Substitutions in a minibinder against ribosomal RNA large subunit methyltransferase H

The binder covers a patch of helices and adjoining loops on bacterial ribosomal RNA large subunit methyltransferase H, where leucine, isoleucine and aromatic side chains lie alongside charged and polar ones. All structures and binding outcomes described here are computed, and none has been measured.

Target sequence: MTIKFLCVGKITESYLQEAIEDYLKRLRHYTSIEYREIKAEKRKKTENDLQIRQREYERLCQAITPQELVIALDEHGTAYSSLEFSQLLAQYQRRGEVKTVTFVIGGATGFAEEFLRKARAIVSLSCMTFPHQLCRLILVEQVYRAYTILAGEPYHKM

Starting binder sequence: HDPYRDLLRRAAEEFMASPEVQGDPEVARQARQVEREIERFRAMGFEEKTLFIIFKSHKKHILEEARRQ

Co-folded model of the target and the binder:
């Protein structure tokens, strides 16, 4: 099973980028990892948030195939404990029909409603009062933690 | 004994005592929120190095938002 991270926008802080890359490197020992950034839409003077979200939705759809299982990260999604999150991933892995699980982090304006409706699950990391770039680090850490739980490996002593 | 835990504790104390936090109730409120989230992540088992990075990123964001207002 491949874990794909699909993110709107770039990481602008080197220390944050380095932390994310460290967790991605650790994750590659457990499973296949894809990480992709797509261009954030620039706000035009007369443009509202809905228009930005619609354009980002179109770009996101171009980066996702119908066979990918999409999990959207949103503040209004379901909050999982680390154990519950690991069990969710194990469920998808056991079915054997899921080849790619794609975690999507939207832009600063959030997701178009149609994207949320199409997502297989909507997950909250309790991070919507945080910078969107920081949510990316938290997500990659939580996916890594989930794989260490499934492998029965200690992590907190590192 | 984790050197990042000590670094984080000192950085948080310095931020809470800073003119930006002492002089602006909204910055103070946000700073306290970050402290609570750091403790929540620590309870979940996040590495202290990662917690320090989370703190730095939040502090920068809080200060940037305050300057825009």
């Amino acid at each position: 099973m491949t874990i794909k991270f699909l993110c709107v926008g770039k990481i602008t802080e080197s220390y944050l980028q380095e932390a994310i890359e460290d967790y991605l490197k650790r994750l590659r020992h457990y499973t296949s990892i894809e990480y992709r950034e797509i261009k954030a839409e620039k706000r035009k003077k007369t443009e509202n948030d809905l228009q930005i979200r619609q354009r980002e939705y179109e770009r996101l759809c171009q980066a996702i195939t119908p066979q990918e299982l999409v999990i959207a990260l949103d503040e209004h999604g379901t909050a999982y404990s680390s154990l519950e999150f690991s069990q969710l991933l194990a469920q998808y892995q056991r079915r054997g029909e899921v080849k790619t699980v794609t975690f999507v982090i939207g832009g600063a304006t959030g997701f178009a409603e149609e994207f949320l409706r199409k997502a297989r699950a909507i997950v909250s990391l309790s991070c919507m009062t945080f910078p969107h770039q920081l949510c990316r680090l938290i997500l990659v850490e939580q996916v890594y933690r989930a794989y260490t739980i499934l492998a029965g490996e200690p992590y907190h002593k590192m | 004994h984790d050197p990042y835990r000590d670094l984080l504790r000192r950085a948080a104390e310095e931020f809470m005592a800073s003119p930006e936090v002492q002089g602006d109730p909204e910055v103070a409120r946000q700073a306290r929120q970050v402290e609570r989230e750091i403790e929540r992540f620590r309870a979940m088992g996040f590495e202290e190095k990662t917690l320090f990075i989370i703190f730095k990123s939040h502090k920068k964001h809080i200060l940037e938002e305050a300057r825009r207002q």

The 69-residue binder meets this surface with helix 3, helix 4 and the loop between them. Each mutant is made from, and compared with, the best design so far, called the template.

V21A+H58Q may render the binder more potent at binding than the starting template, by prediction. Binder position 21, in helix 2, has no steady target contact before or after. In helix 4, Gln58 lies against target Phe130 and Leu134 just as histidine does, so the contacts do not explain the gain. Both substitutions enter the template.

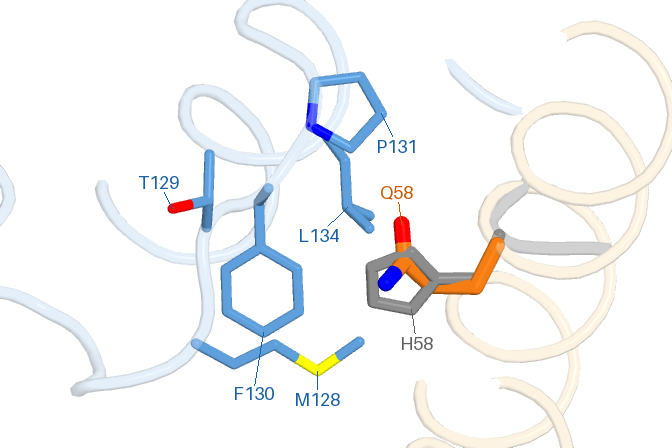
H58Q is shown near target Phe130 and Leu134, with the old side chain gray, the new one orange and target residues blue. Dashes in these pictures mark polar contacts in a single prediction; the text follows the consensus of the predictions, so the two can differ.

Grafting E47P+T50L onto the template loosens its predicted grip. In the binder's loop, Glu47 forms a salt bridge with target Arg26 and a hydrogen bond to Tyr23, whereas proline only rests against target Tyr155. In helix 4, Leu50 trades threonine's hydrogen bond to target Tyr23 for contact with Glu141. The lost polar bonds probably account for the decline, and the template stays.

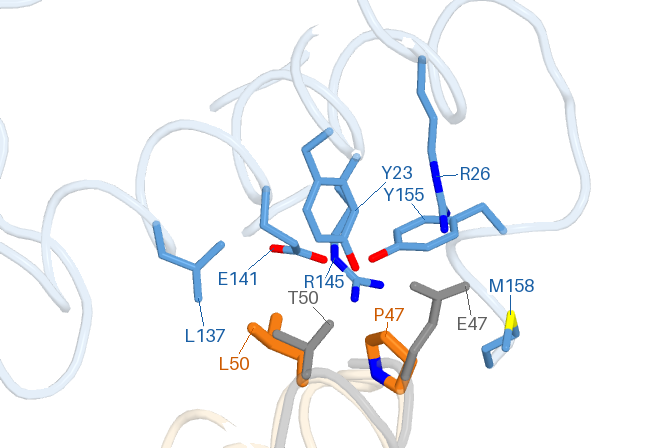
E47P+T50L is shown with target Tyr23, Arg26, Leu137, Glu141 and Tyr155.

The computed outcome of H61F is a gain in binding. Both rings, on binder helix 4, sit against target Pro131, but the larger, less polar phenyl ring plausibly suits proline's hydrocarbon face better. Elsewhere, binder Val34 and Gln58 reach target Met128, Gln58 leaves target Leu134, and binder Arg40 hydrogen-bonds to the backbone of target Leu125. Phe61 is carried forward.

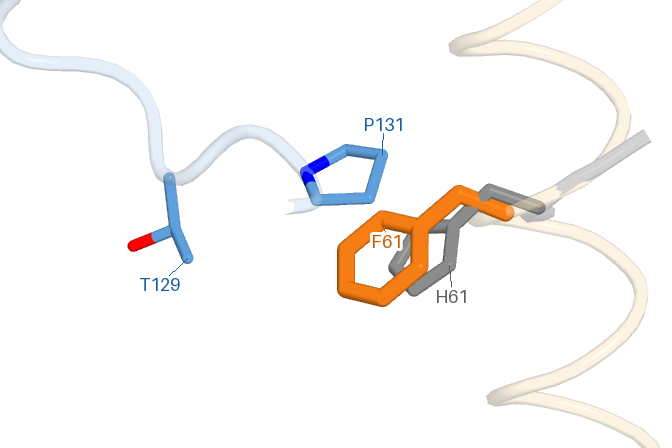
H61F is shown beside target Thr129 and Pro131.

With the template as the baseline, F61P sharply lowers predicted affinity. The contact with target Pro131 disappears, and proline, lacking a backbone NH, may also distort helix 4. Contacts shift along helix 3 too, where binder Gln33 and Val34 leave target Met128. The template keeps Phe61.

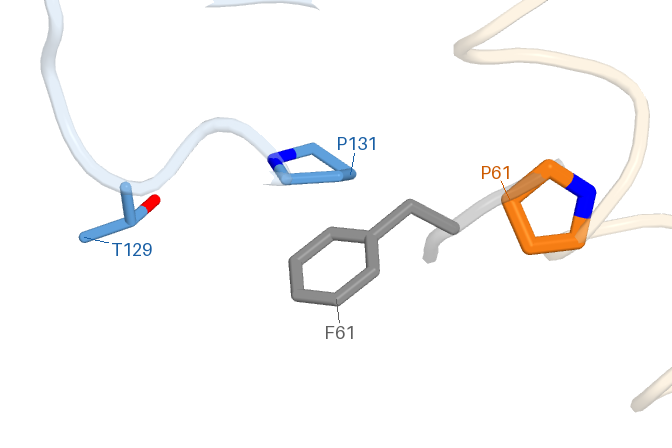
F61P is shown beside target Thr129 and Pro131.

E47M+S57G is predicted to render the binder far less potent at binding. In the template, Glu47 engages target Tyr23, Arg26 and Tyr155, while Ser57 in helix 4 nestles against target Tyr15, Leu16 and Leu134. Methionine cannot replace those polar bonds, and glycine tends to weaken helices, but the mutant cannot be placed reliably on the target, so these explanations are conjecture. Neither substitution is kept.

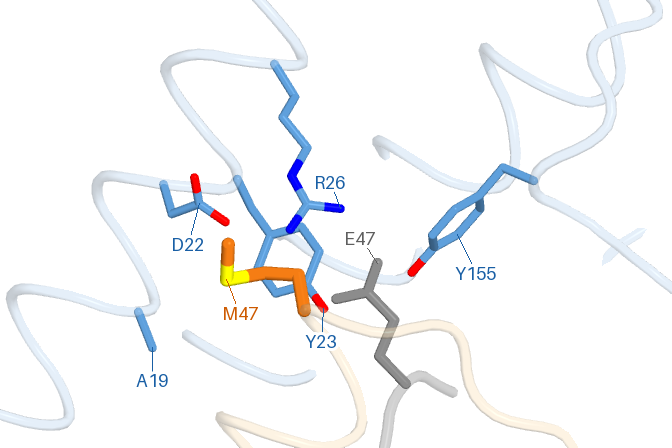
E47M is shown near target Tyr23, Arg26 and Tyr155, with the mutant laid onto the template's pose.

Grafting F46W+E47Q onto the template greatly loosens its modelled grip. In the binder's loop, Trp46 adds target Ile138 and Arg145 to phenylalanine's contacts with Glu141 and Gln142. Binder Gln47 hydrogen-bonds to target Tyr23 and Arg26 but forms no salt bridge, and binder Gly45 loses its backbone bond to target Arg145. The bulky indole may displace the loop, though its effect cannot be separated from that of Gln47. The pair is dropped.

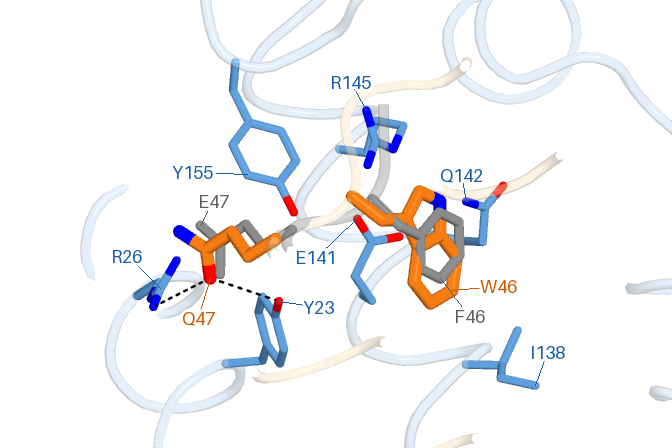
F46W+E47Q is shown with target Tyr23, Arg26, Ile138, Glu141 and Arg145.

The expected outcome of M44D is no real change in binding. At the end of binder helix 3, aspartate keeps the backbone hydrogen bond to target Arg145, adds a salt bridge to it, and hydrogen-bonds to target Ser82 and Gln142. The cost of stripping water from a carboxylate may cancel these additions. Met44 stays.

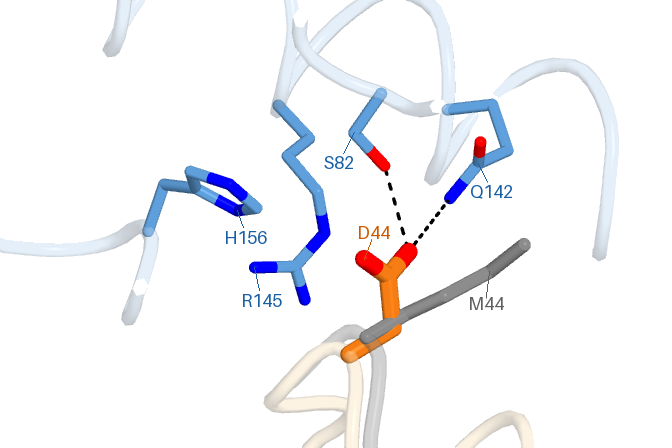
M44D is shown with target Ser82, Gln142, Arg145 and His156.

Against the template, F41I+M44Q lowers computed affinity by a wide margin. On binder helix 3, Phe41 lies against target Phe130 and Ile138, whereas isoleucine only grazes target Ser126 and Phe130. Binder Gln44 loses the backbone bond to target Arg145, and binder Gln33 and Val34 leave target Met128. A poorly filled hydrophobic site is a plausible cause, although neither substitution is isolated. The template is unchanged.

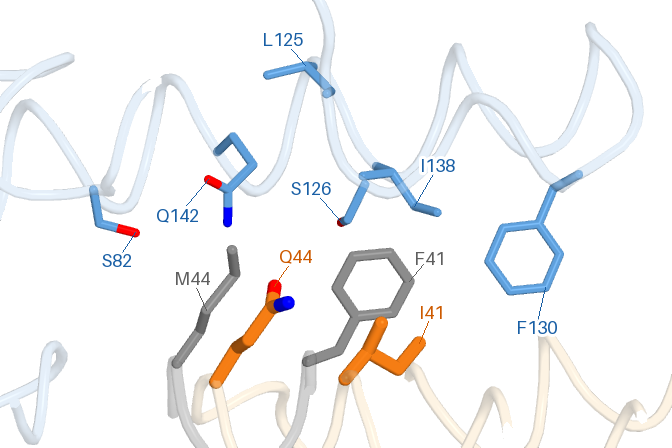
F41I+M44Q is shown with target Ser126, Phe130, Ile138 and Gln142.

V34L+F46M may render the binder more potent than the template in modelled binding. On helix 3, Leu34 touches target Met128 as valine does, while Met46 in the loop keeps target Glu141 and releases Gln142. Binder Met44 now leans on target Arg145 and makes backbone hydrogen bonds to His156 and Lys157. Binder Gly45 and Glu47 lose their hydrogen bonds to target Arg145 and Tyr23, respectively. The loop may settle more favorably, but the credit belongs to the pair, and both enter the template.

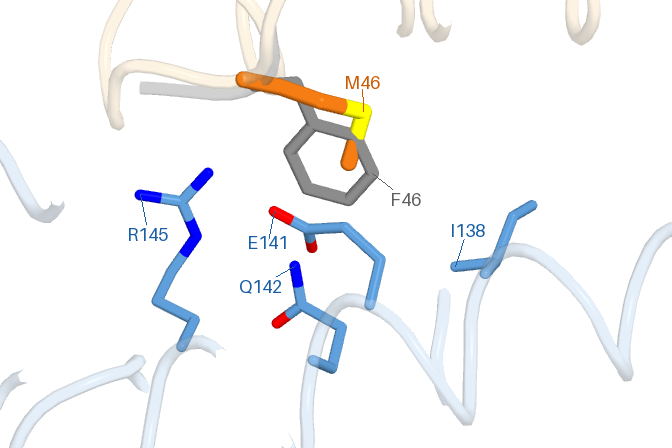
F46M is shown with target Ile138, Glu141, Gln142 and Arg145.

Grafting E47Y onto the template leaves its predicted grip about the same. Tyrosine replaces the salt bridge to target Arg26 with a hydrogen bond and lies against target Tyr23, Arg26 and Tyr155. Ring packing seems to compensate, suggesting that a negative charge is not essential at this loop position. Glu47 is retained.

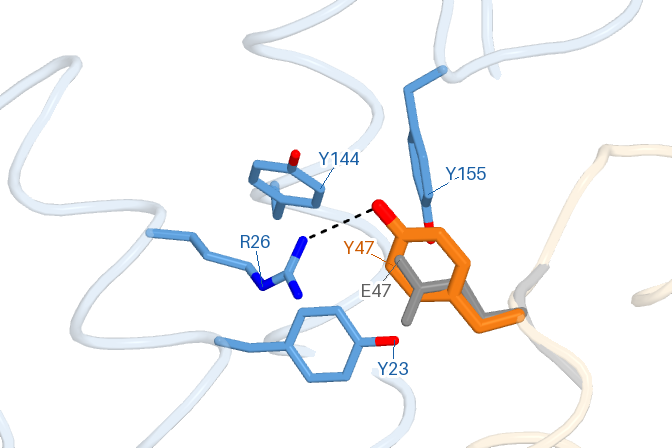
E47Y is shown with target Tyr23, Arg26 and Tyr155.

The modelled outcome of Q33G+T50N is a loss of binding. Glycine gives up most of binder Gln33's contact with target Met128 and may destabilize helix 3. Binder Asn50 keeps threonine's packing and hydrogen bond with target Tyr23, and Glu47 regains its own bond there. The contacts point toward position 33, without clearing Asn50. Neither is kept.

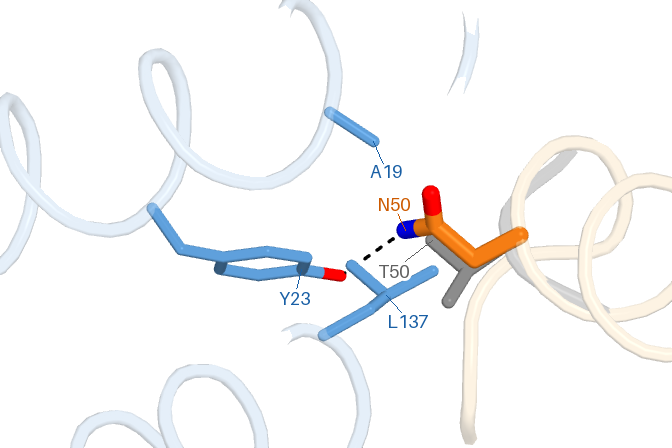
T50N is shown with target Ala19, Tyr23 and Leu137.

I53M+F61Y keeps expected affinity near the template's baseline. On binder helix 4, Met53 retains isoleucine's contact with target Tyr15 but not Leu137, and Ser57 gains a backbone hydrogen bond to target Tyr15. Binder Tyr61 still covers target Pro131, consistent with a six-membered aromatic ring suiting that spot. The template stands.

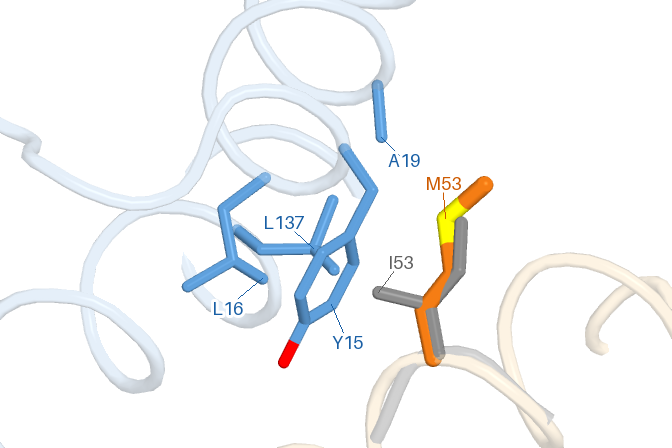
I53M is shown with target Tyr15, Leu16, Ala19 and Leu137.

F61L is predicted to render the binder less potent at binding than the template. Leucine still touches target Pro131, and binder Glu47 and Ile54 gain contacts with target Tyr23 and Phe130, respectively, so contacts alone do not explain the loss. A flat aromatic face probably fits proline better than a branched chain does. Phe61 remains.

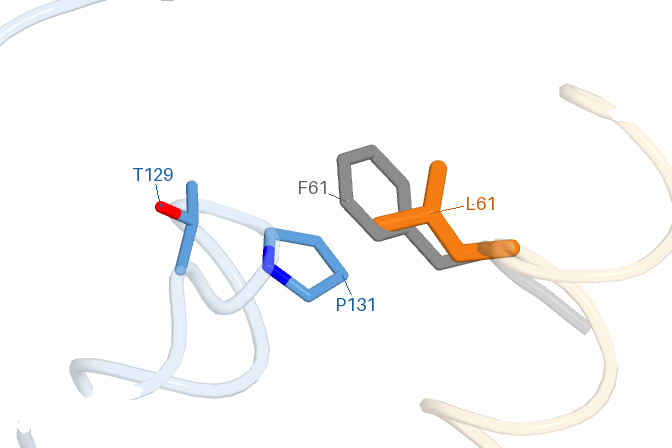
F61L is shown beside target Thr129 and Pro131.

Grafting R40Q+F41E onto the template loosens its computed grip. On binder helix 3, Gln40 loses arginine's hydrogen bond to the backbone of target Leu125. Binder Glu41 abandons phenylalanine's contact with target Ile138 and merely brushes Gln142 and Arg145, while binder Ile54 also leaves Ile138. A carboxylate likely suits this nonpolar site poorly, though either substitution could contribute. Both are dropped.

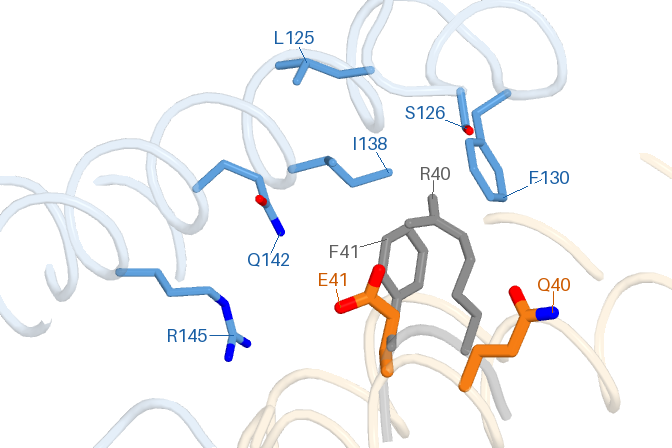
R40Q+F41E is shown with target Leu125, Ile138, Gln142 and Arg145.

The predicted outcome of G45W+E47T is a large loss of binding. In the binder's loop, Gly45 only skims the target, whereas tryptophan meets target His156 and makes a backbone bond to Arg145. However, binder Thr47 keeps target Tyr155 without engaging Arg26, and binder Met44 loses its backbone bond to target Lys157 and its packing against Arg145. The loop may need glycine's flexibility, a partner for Arg26, or both. The template is unchanged.

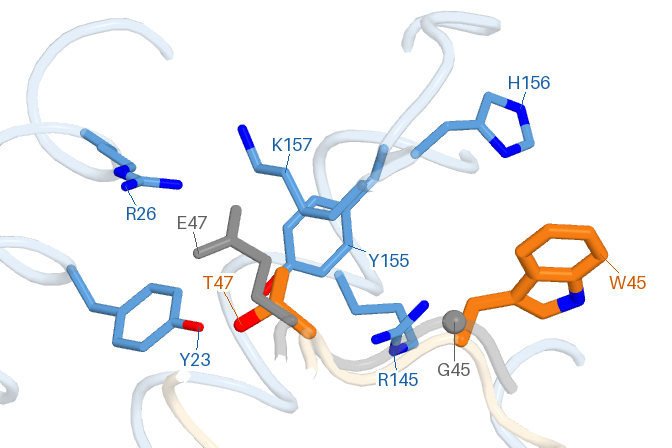
G45W+E47T is shown with target Arg26, Arg145, Tyr155, His156 and Lys157.

With the template as the baseline, Q33A keeps modelled affinity about level. Alanine on binder helix 3 still touches target Met128, suggesting that a small, helix-favoring side chain suffices and the amide adds little. Gln33 stays.

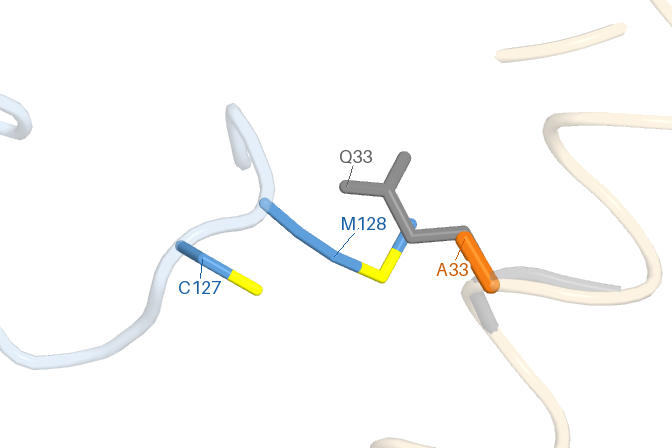
Q33A is shown beside target Cys127 and Met128.

The best design overall carries V21A+V34L+F46M+H58Q+H61F. It is predicted to bind far better than the starting design, and its interface is modelled with confidence.

Final binder sequence: HDPYRDLLRRAAEEFMASPEAQGDPEVARQARQLEREIERFRAMGMEEKTLFIIFKSQKKFILEEARRQ

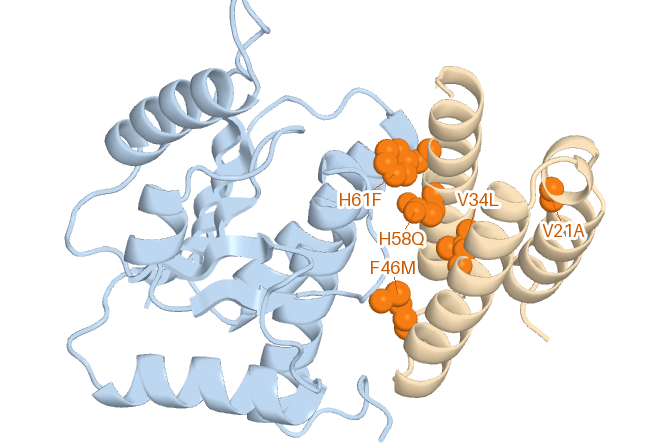
The final complex is shown with the target pale blue, the binder pale orange and the side chains that differ from the start as orange spheres.

The predictions favor a binder that covers this target's nonpolar patches, with phenylalanine at position 41 against target Ile138 and phenylalanine, or perhaps tyrosine, at 61 against target Pro131. Binder Ile53, Ile54 and Ser57 cover target Tyr15, Leu134, Leu137 and Ile138, while binder Thr50 hydrogen-bonds to target Tyr23. Around target Met128, the favored binder has glutamine or alanine at 33, leucine at 34 and glutamine at 58, although the last two are supported only by paired substitutions.

In and beside the binder's loop, the predictions favor backbone hydrogen bonds from position 44, glycine at 45, methionine at 46 (introduced together with Leu34), and glutamate or tyrosine at 47 to engage target Arg26. They disfavor proline or leucine at 61. On the weaker evidence of paired substitutions, they also disfavor glycine within the contacting helices, tryptophan in the loop, and isoleucine or glutamate at 41. Added contacts alone do not reliably improve predicted binding.